Biochemist: An aspartate sits amid the hydrophobic side chains of this site on the ribosomal silencing factor RsfS. What does a helical minibinder need to fit there?

The target is: MTGIDLWEFHVAVKNHDIHMNSEALSNIVVKGMQERKAQDITILDLTAVKNAVADYFVICSATSDTQADSISESIEKFVHKEANEKPWMTEGKNNKEWILIDFANVVAHVFKNDKRDHYNLESLWGDAKIIEVESV

The starting binder is: QLEKFRKFRAGLAFLEFGLLMFPNDEELIEALMDNLAEVIIENGLTEQFKRFIEYLSKEDDKLAKVLVEIYKKILKKIEEEEQ

In silico complex, binder last:
Amino acid sequence: MTGIDLWEFHVAVKNHDIHMNSEALSNIVVKGMQERKAQDITILDLTAVKNAVADYFVICSATSDTQADSISESIEKFVHKEANEKPWMTEGKNNKEWILIDFANVVAHVFKNDKRDHYNLESLWGDAKIIEVESV
Amino acid sequence: QLEKFRKFRAGLAFLEFGLLMFPNDEELIEALMDNLAEVIIENGLTEQFKRFIEYLSKEDDKLAKVLVEIYKKILKKIEEEEQ
């Protein structure tokens, strides 16, 4: 895509046609998290939230740097194997307190020892849906 | 190369997630805004970000309106850094 600007890229990502739909991809991310026994696995379905950066945020917690790395590697392996997709960007691997893995319409978040108190969905994100996934 | 646009997108995803999960953590939100500002500067995206804000401001949903105000604050930070 030669010559597109930043806004055109943003719109193209929102309309990105991946090998499988965003919901199916989000479930594959969950499988990668479960394989490494991630805690507090949650899917935030943002498909009804206009102008959200992604269709799904998939979130989990790790108890150590080693587990955080292992979870992020497992997510990438499962997504590559089952969806033939690679991350557009991975960030936060140096720090490991918060790793972000961007698969375009699905974004995975791996937190080390972070406390999640409340989702503030009532104001801006009120059309988002929370799906809590049972730990393995 | 679209690598710089993907870096911008990661910065947006951090910020939007922070706004969703930690909306009252002003220190964290400020840090996420600073991070996005740094990404924009480092990748030479300032003029494109101005147009990005202009296009988003035409959207009428609540999230777009809040994001536009936040992005204007980020743009102000960028312009102060580039002086």

Structural biologist: That is target Asp102, on a strand facing the binder's first helix. All the structures and outcomes here are computed predictions, and none is a measurement. Each mutant builds on the baseline, meaning the best design so far, and is compared with it.

Biochemist: What happens with histidine in place of Arg9, in the binder's first helix?

Structural biologist: It is more likely to bind, by the model, and becomes the baseline. Arginine forms a salt bridge with target Asp102. Histidine hydrogen-bonds to it instead, keeps the bonds to the target backbone at Val53 and Ala104, and trades packing against Phe9 for Val53. A compact polar ring may suit this partly hydrophobic spot better.

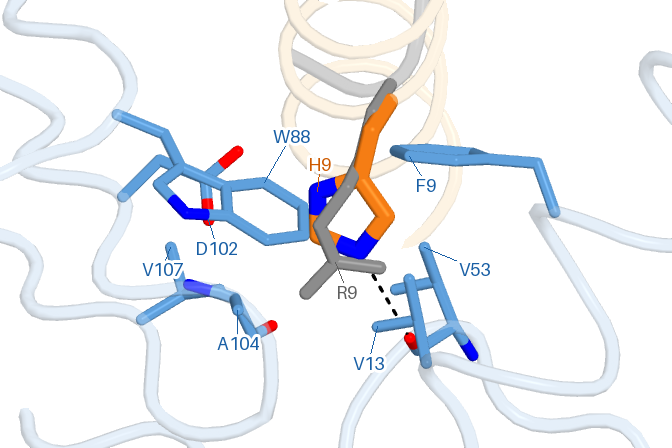
Histidine (orange) in place of Arg9 (gray), with target residues including Val53, Asp102 and Ala104 in blue. These views use one predicted model apiece and draw its polar contacts as dashes; the description keeps to bonds found in a majority of the models.

Biochemist: And tyrosine in place of Ala10, next door?

Structural biologist: It is predicted to be harmless, but no gain, so alanine stays. Tyrosine still touches target Met89, reaches Leu100 and hydrogen-bonds to Asn94. Contacts lost elsewhere may offset those additions.

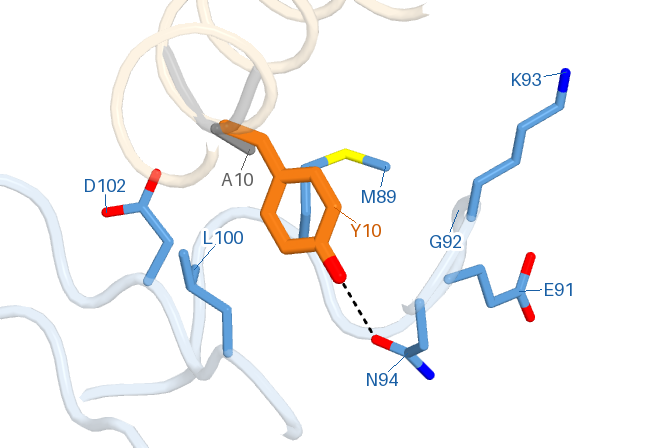
Tyrosine in place of Ala10, with target Met89, Asn94 and Leu100.

Biochemist: What about methionines in place of Arg6 and Phe14, along the same helix?

Structural biologist: Binding is about as likely, by the model, and neither is kept. Met6 lies against target Trp88 as arginine does. Met14 retains target Glu91 and Leu100 but loses the ring's contact with Trp98.

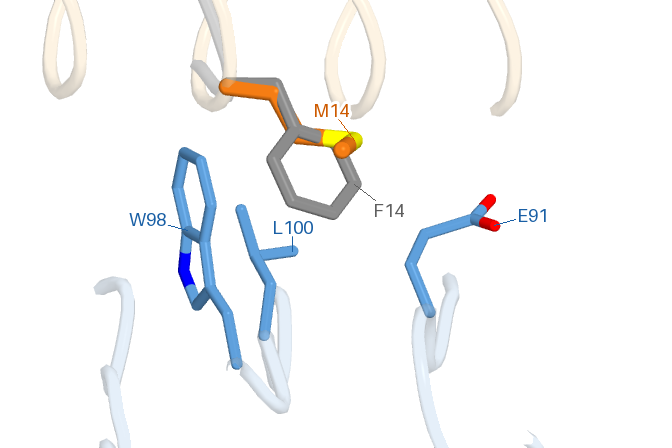
Methionine in place of Phe14, with target Glu91, Trp98 and Leu100.

Biochemist: Suppose methionine in place of Phe14 comes with arginine in place of His9?

Structural biologist: That mutant is less likely to bind, by the model, and is dropped. Arg9 regains its salt bridge but stops packing against target Val53, while Met14 keeps all of phenylalanine's partners. Given the earlier single swap at position 9, I suspect the arginine.

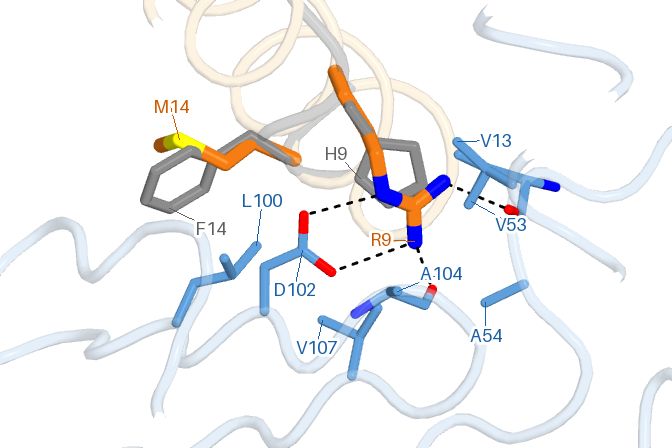
Arginine in place of His9 and methionine in place of Phe14, with target Val53, Leu100 and Asp102.

Biochemist: How does leucine in place of Phe8, also in the first helix, fare?

Structural biologist: It is predicted to be harmless, and the baseline stands. Either hydrophobic side chain covers target Leu6. Binder His9 loses its bond to the target's Ala104 backbone, so that particular bond seems dispensable.

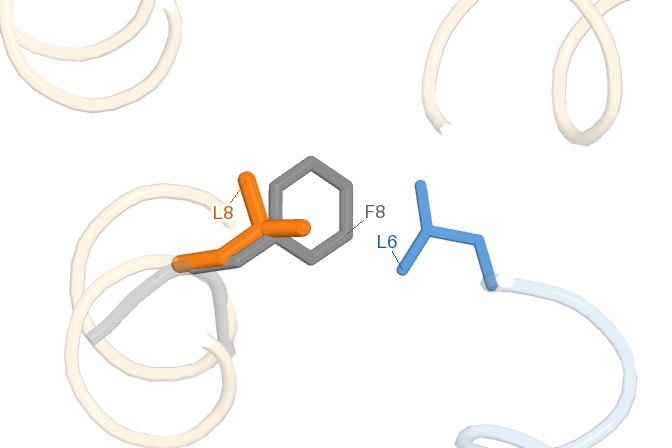
Leucine in place of Phe8, with target Leu6.

Biochemist: And tyrosine in place of Leu32, in the second helix?

Structural biologist: The model finds binding no more or less likely, so leucine remains. Both rest against target Trp98, and an aromatic ring brings no evident advantage.

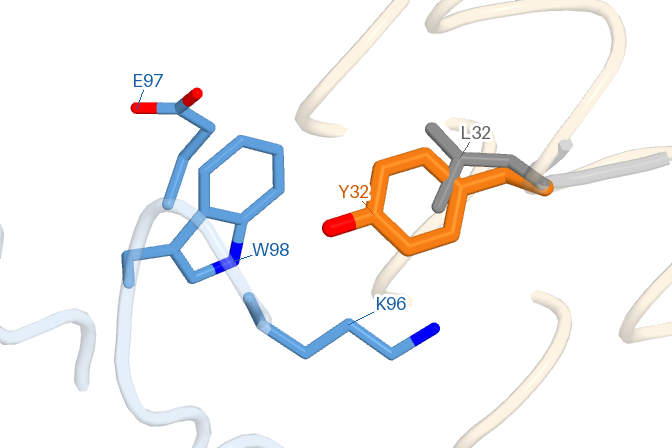
Tyrosine in place of Leu32, with target Trp98.

Biochemist: In the loops, what about leucine in place of Gln1 with threonine in place of Pro23?

Structural biologist: The pair is predicted to be harmless, but isn't carried forward. Gln1 only grazes the target's first residues, and leucine finds no lasting partner. Thr23 keeps proline's contact with target Asn120 and adds a hydrogen bond, perhaps merely replacing one to water.

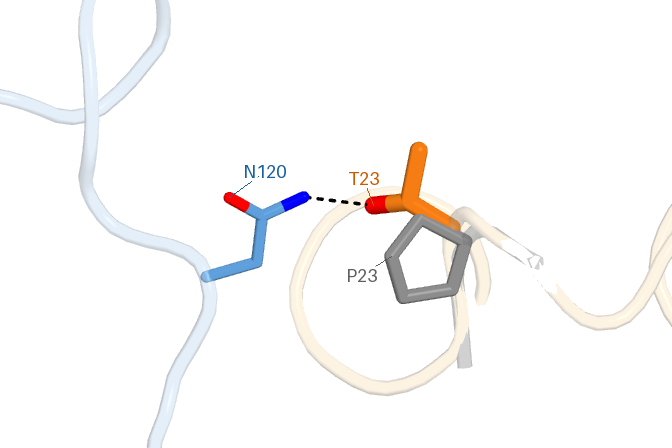
Threonine in place of Pro23, with target Asn120.

Biochemist: What of threonine in place of Leu20, in the first helix, and lysine in place of Gln48, in the third?

Structural biologist: This mutant is about as likely to bind, by the model, so the baseline holds. Leu20 touches target Leu44, Phe57, Leu121 and Trp125; the smaller threonine keeps only Trp125, adding a hydrogen bond to it. Lys48 still touches target Leu6 but loses the bond to its backbone. The contacts don't explain why these losses cost so little.

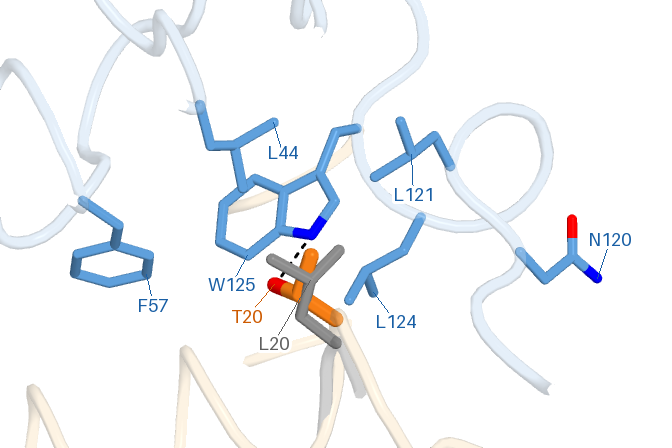
Threonine in place of Leu20, with target Leu44, Phe57, Leu121 and Trp125.

Biochemist: And threonine in place of Met21, ending the first helix, with leucine in place of Lys62, in the fourth?

Structural biologist: Together they are predicted to be harmless, and neither is adopted. The shorter Thr21 keeps target Tyr119 but loses Arg116. Leu62 settles against target Leu124, which lysine only brushes, so loss and gain may cancel.

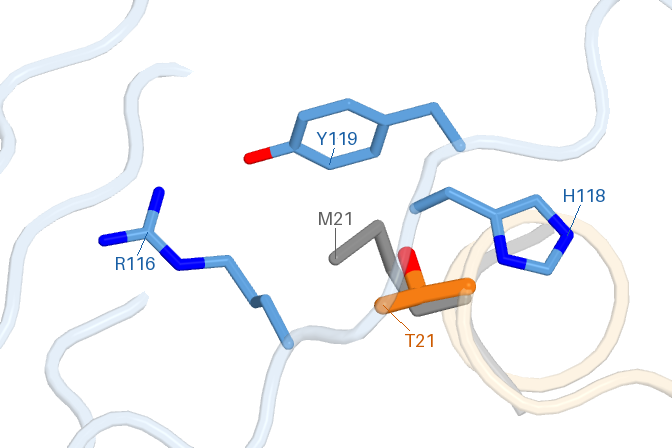
Threonine in place of Met21, with target Arg116 and Tyr119.

Biochemist: Back in the first helix, what does methionine in place of Leu19 do?

Structural biologist: It leaves binding about as likely, by the model, and leucine stays. Both offer target Trp125 a hydrophobic side chain of similar size.

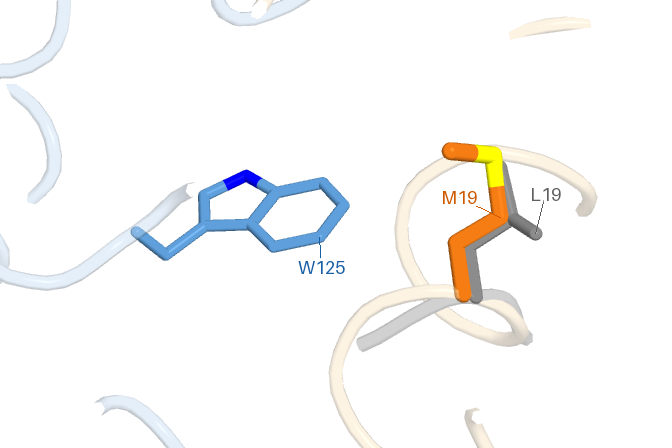
Methionine in place of Leu19, with target Trp125.

Biochemist: And phenylalanine in place of Tyr55, in the third helix?

Structural biologist: That too is predicted to be harmless, with no change of baseline. Either ring meets target Trp7, suggesting the hydroxyl contributes little.

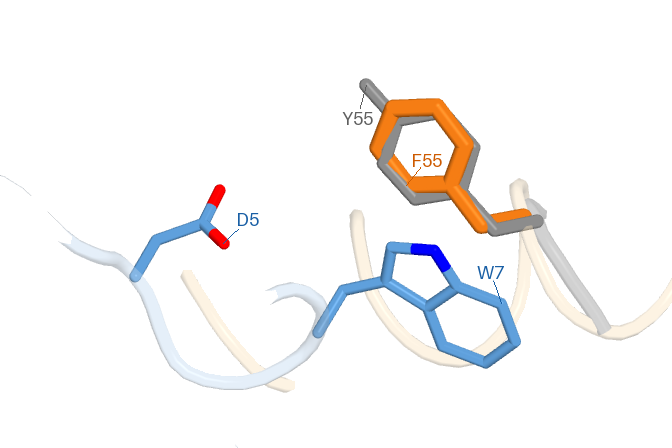
Phenylalanine in place of Tyr55, with target Asp5 and Trp7.

Biochemist: What about leucine in place of Phe5 and methionine in place of His9, both in the first helix?

Structural biologist: The mutant is far less likely to bind, by the model, and is discarded. Leu5 keeps target Ile4 and Phe9 but loses Asp5 and Leu6. Met9 lies against target Phe9, His10 and Val13, without histidine's hydrogen bonds to Val53, Ala104 and Asp102. Losing that network is a plausible cause, though either swap could contribute.

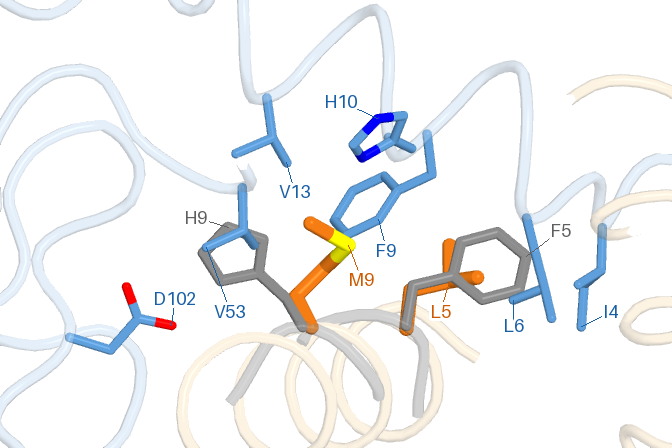
Methionine in place of His9 and leucine in place of Phe5, with target Ile4, Phe9, Val13 and Asp102.

Biochemist: And asparagine in place of Phe5, alone?

Structural biologist: It is predicted to be harmless, though not retained. Asparagine gives up much of the ring's packing, but keeps target Phe9 and hydrogen-bonds to the backbone of Ile4. So position 5 seems not to need a ring, which casts more suspicion on Met9 in the previous mutant.

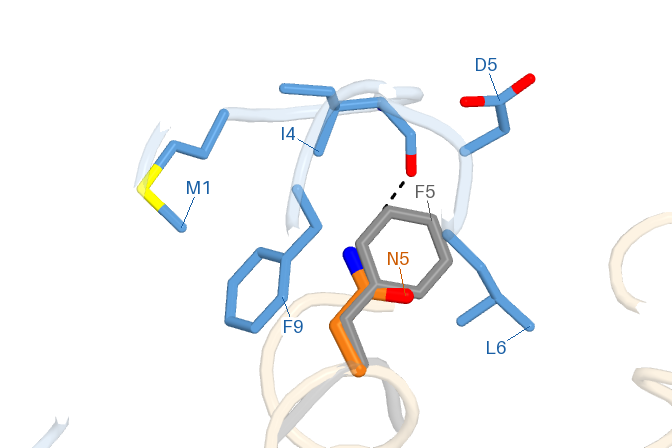
Asparagine in place of Phe5, with target Ile4 and Phe9.

Biochemist: How about valine in place of His9 with histidine in place of Pro23?

Structural biologist: That pair is predicted to be very harmful, and the baseline stays. His23 touches target Asn120 just as proline does. Val9, short and nonpolar, reaches only target Phe9 and loses all of histidine's hydrogen bonds to the target. Position 9 again looks responsible, although it isn't isolated here.

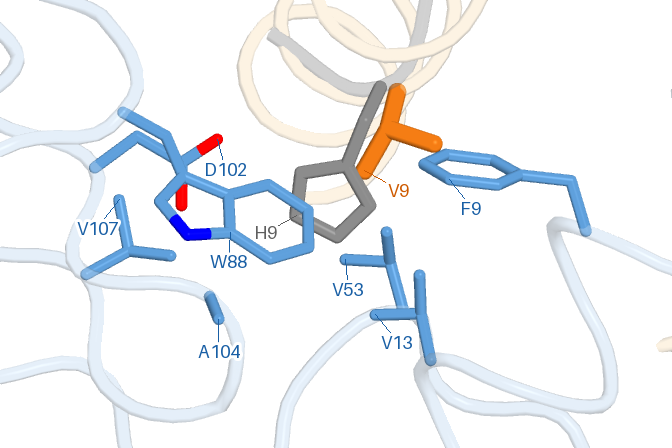
Valine in place of His9, with target Phe9, Val53, Asp102 and Ala104.

Biochemist: What about arginine in place of Phe14 and glutamine in place of Glu16, in the first helix?

Structural biologist: The pair is predicted to be helpful, and both join His9 in the baseline. Arg14 still lies against target Trp98 and Leu100, and turns a simple contact with Glu91 into a salt bridge. Gln16 keeps the bond to the target's Val53 backbone, adds one to Asn51's, and gains packing against Ala52 and Trp125. Its amide can donate hydrogen bonds, which charged glutamate cannot. Either swap could account for the gain.

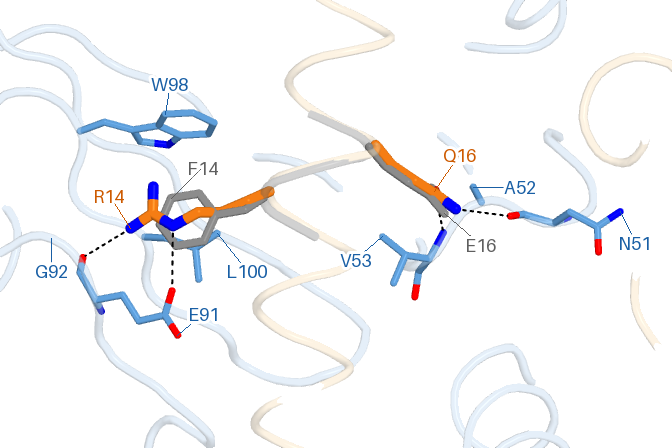
Glutamine in place of Glu16 and arginine in place of Phe14, with target Asn51, Val53, Glu91 and Trp98.

Biochemist: And aspartate in place of Gln48, in the third helix?

Structural biologist: Binding is about as likely as for the new baseline, by the model, so glutamine remains. Aspartate touches target Leu6 without bonding to its backbone, again suggesting that bond matters little.

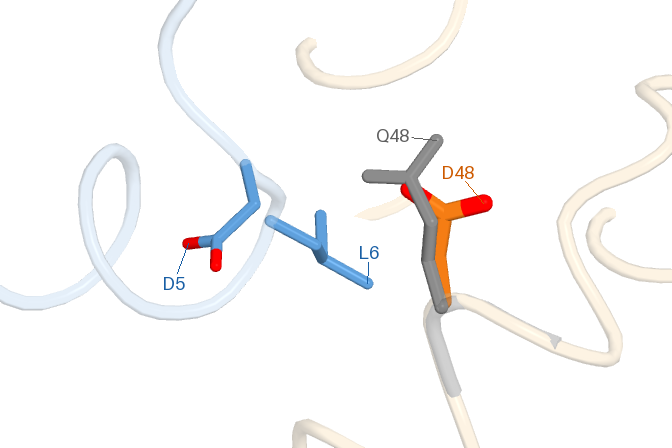
Aspartate in place of Gln48, with target Asp5 and Leu6.

Biochemist: What about tyrosines in place of Phe5 and Phe52, in the first and third helices?

Structural biologist: They are predicted to be harmless, and aren't kept. Tyr5 trades contact with target Asp5 for a bond to the Ile4 backbone. Tyr52 keeps target Leu6 and Trp7 but loses His10. Most of the aromatic packing survives, which may be enough.

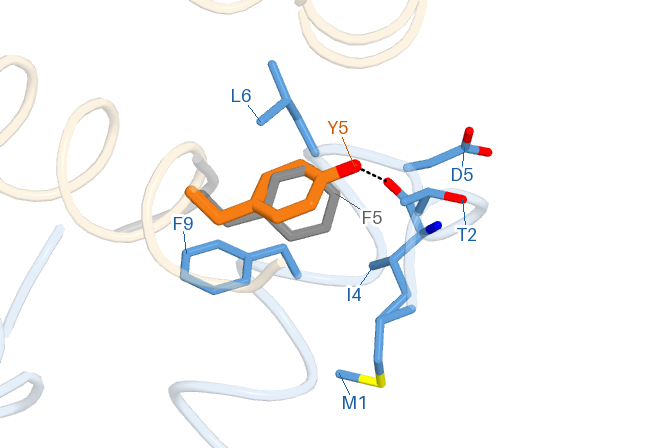
Tyrosine in place of Phe5, with target Ile4, Leu6 and Phe9.

Biochemist: And leucine in place of Arg6 with tyrosine in place of Leu12, in the first helix?

Structural biologist: This mutant is far less likely to bind, by the model, and is dropped. Binder Leu6 keeps target Trp88 and adds Phe9, while Tyr12 keeps target Val53 and adds His10. Binder His9 exchanges target Val13 for Phe9, so the bulky tyrosine might shift the helix, but the contacts don't clearly explain so large a drop.

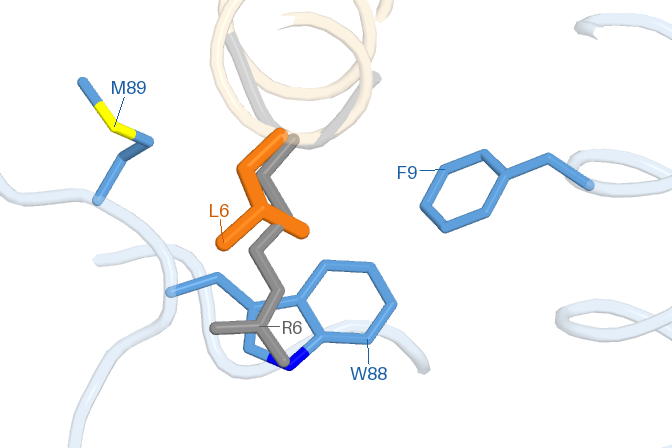
Leucine in place of Arg6, with target Phe9, Trp88 and Met89.

Biochemist: Which design comes out best overall?

Structural biologist: The one carrying His9, Arg14 and Gln16, which is far more likely to bind than the starting binder, by the model, and has a confidently predicted interface.

Its sequence is: QLEKFRKFHAGLARLQFGLLMFPNDEELIEALMDNLAEVIIENGLTEQFKRFIEYLSKEDDKLAKVLVEIYKKILKKIEEEEQ

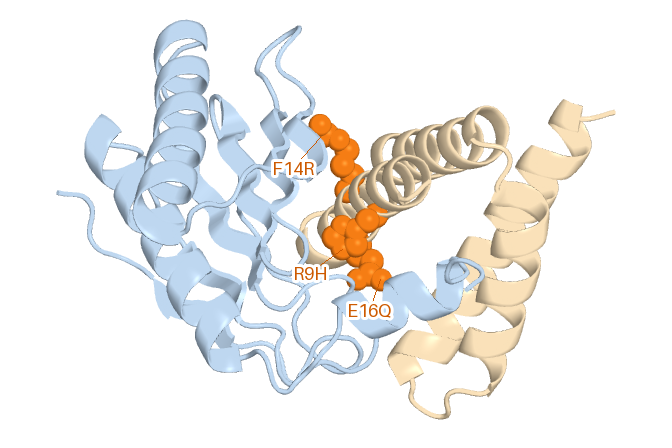
The final complex, with the target pale blue, the binder pale orange and the side chains that differ from the start as orange spheres.

Biochemist: So what does this target want from a binder?

Structural biologist: The predictions favor a first helix that sets well-matched polar groups among hydrophobic contacts. They favor histidine at position 9, bonding to target Asp102 and the nearby backbone. They also favor the pairing of arginine at 14, beside target Glu91, with glutamine at 16, against the target backbone at Asn51 and Val53.

Around these, binder Phe17, never swapped, sits among target Phe57, Ile59, Trp98, His109 and Phe111. Binder positions 5, 8, 52 and 55 cover the target's N-terminal stretch, and 19 and 20 lie near target Trp125; each tolerates a replacement, but with no predicted gain. The predictions argue against arginine or a nonpolar side chain at 9, though the nonpolar evidence comes from double swaps, and against combining leucine at 6 with tyrosine at 12.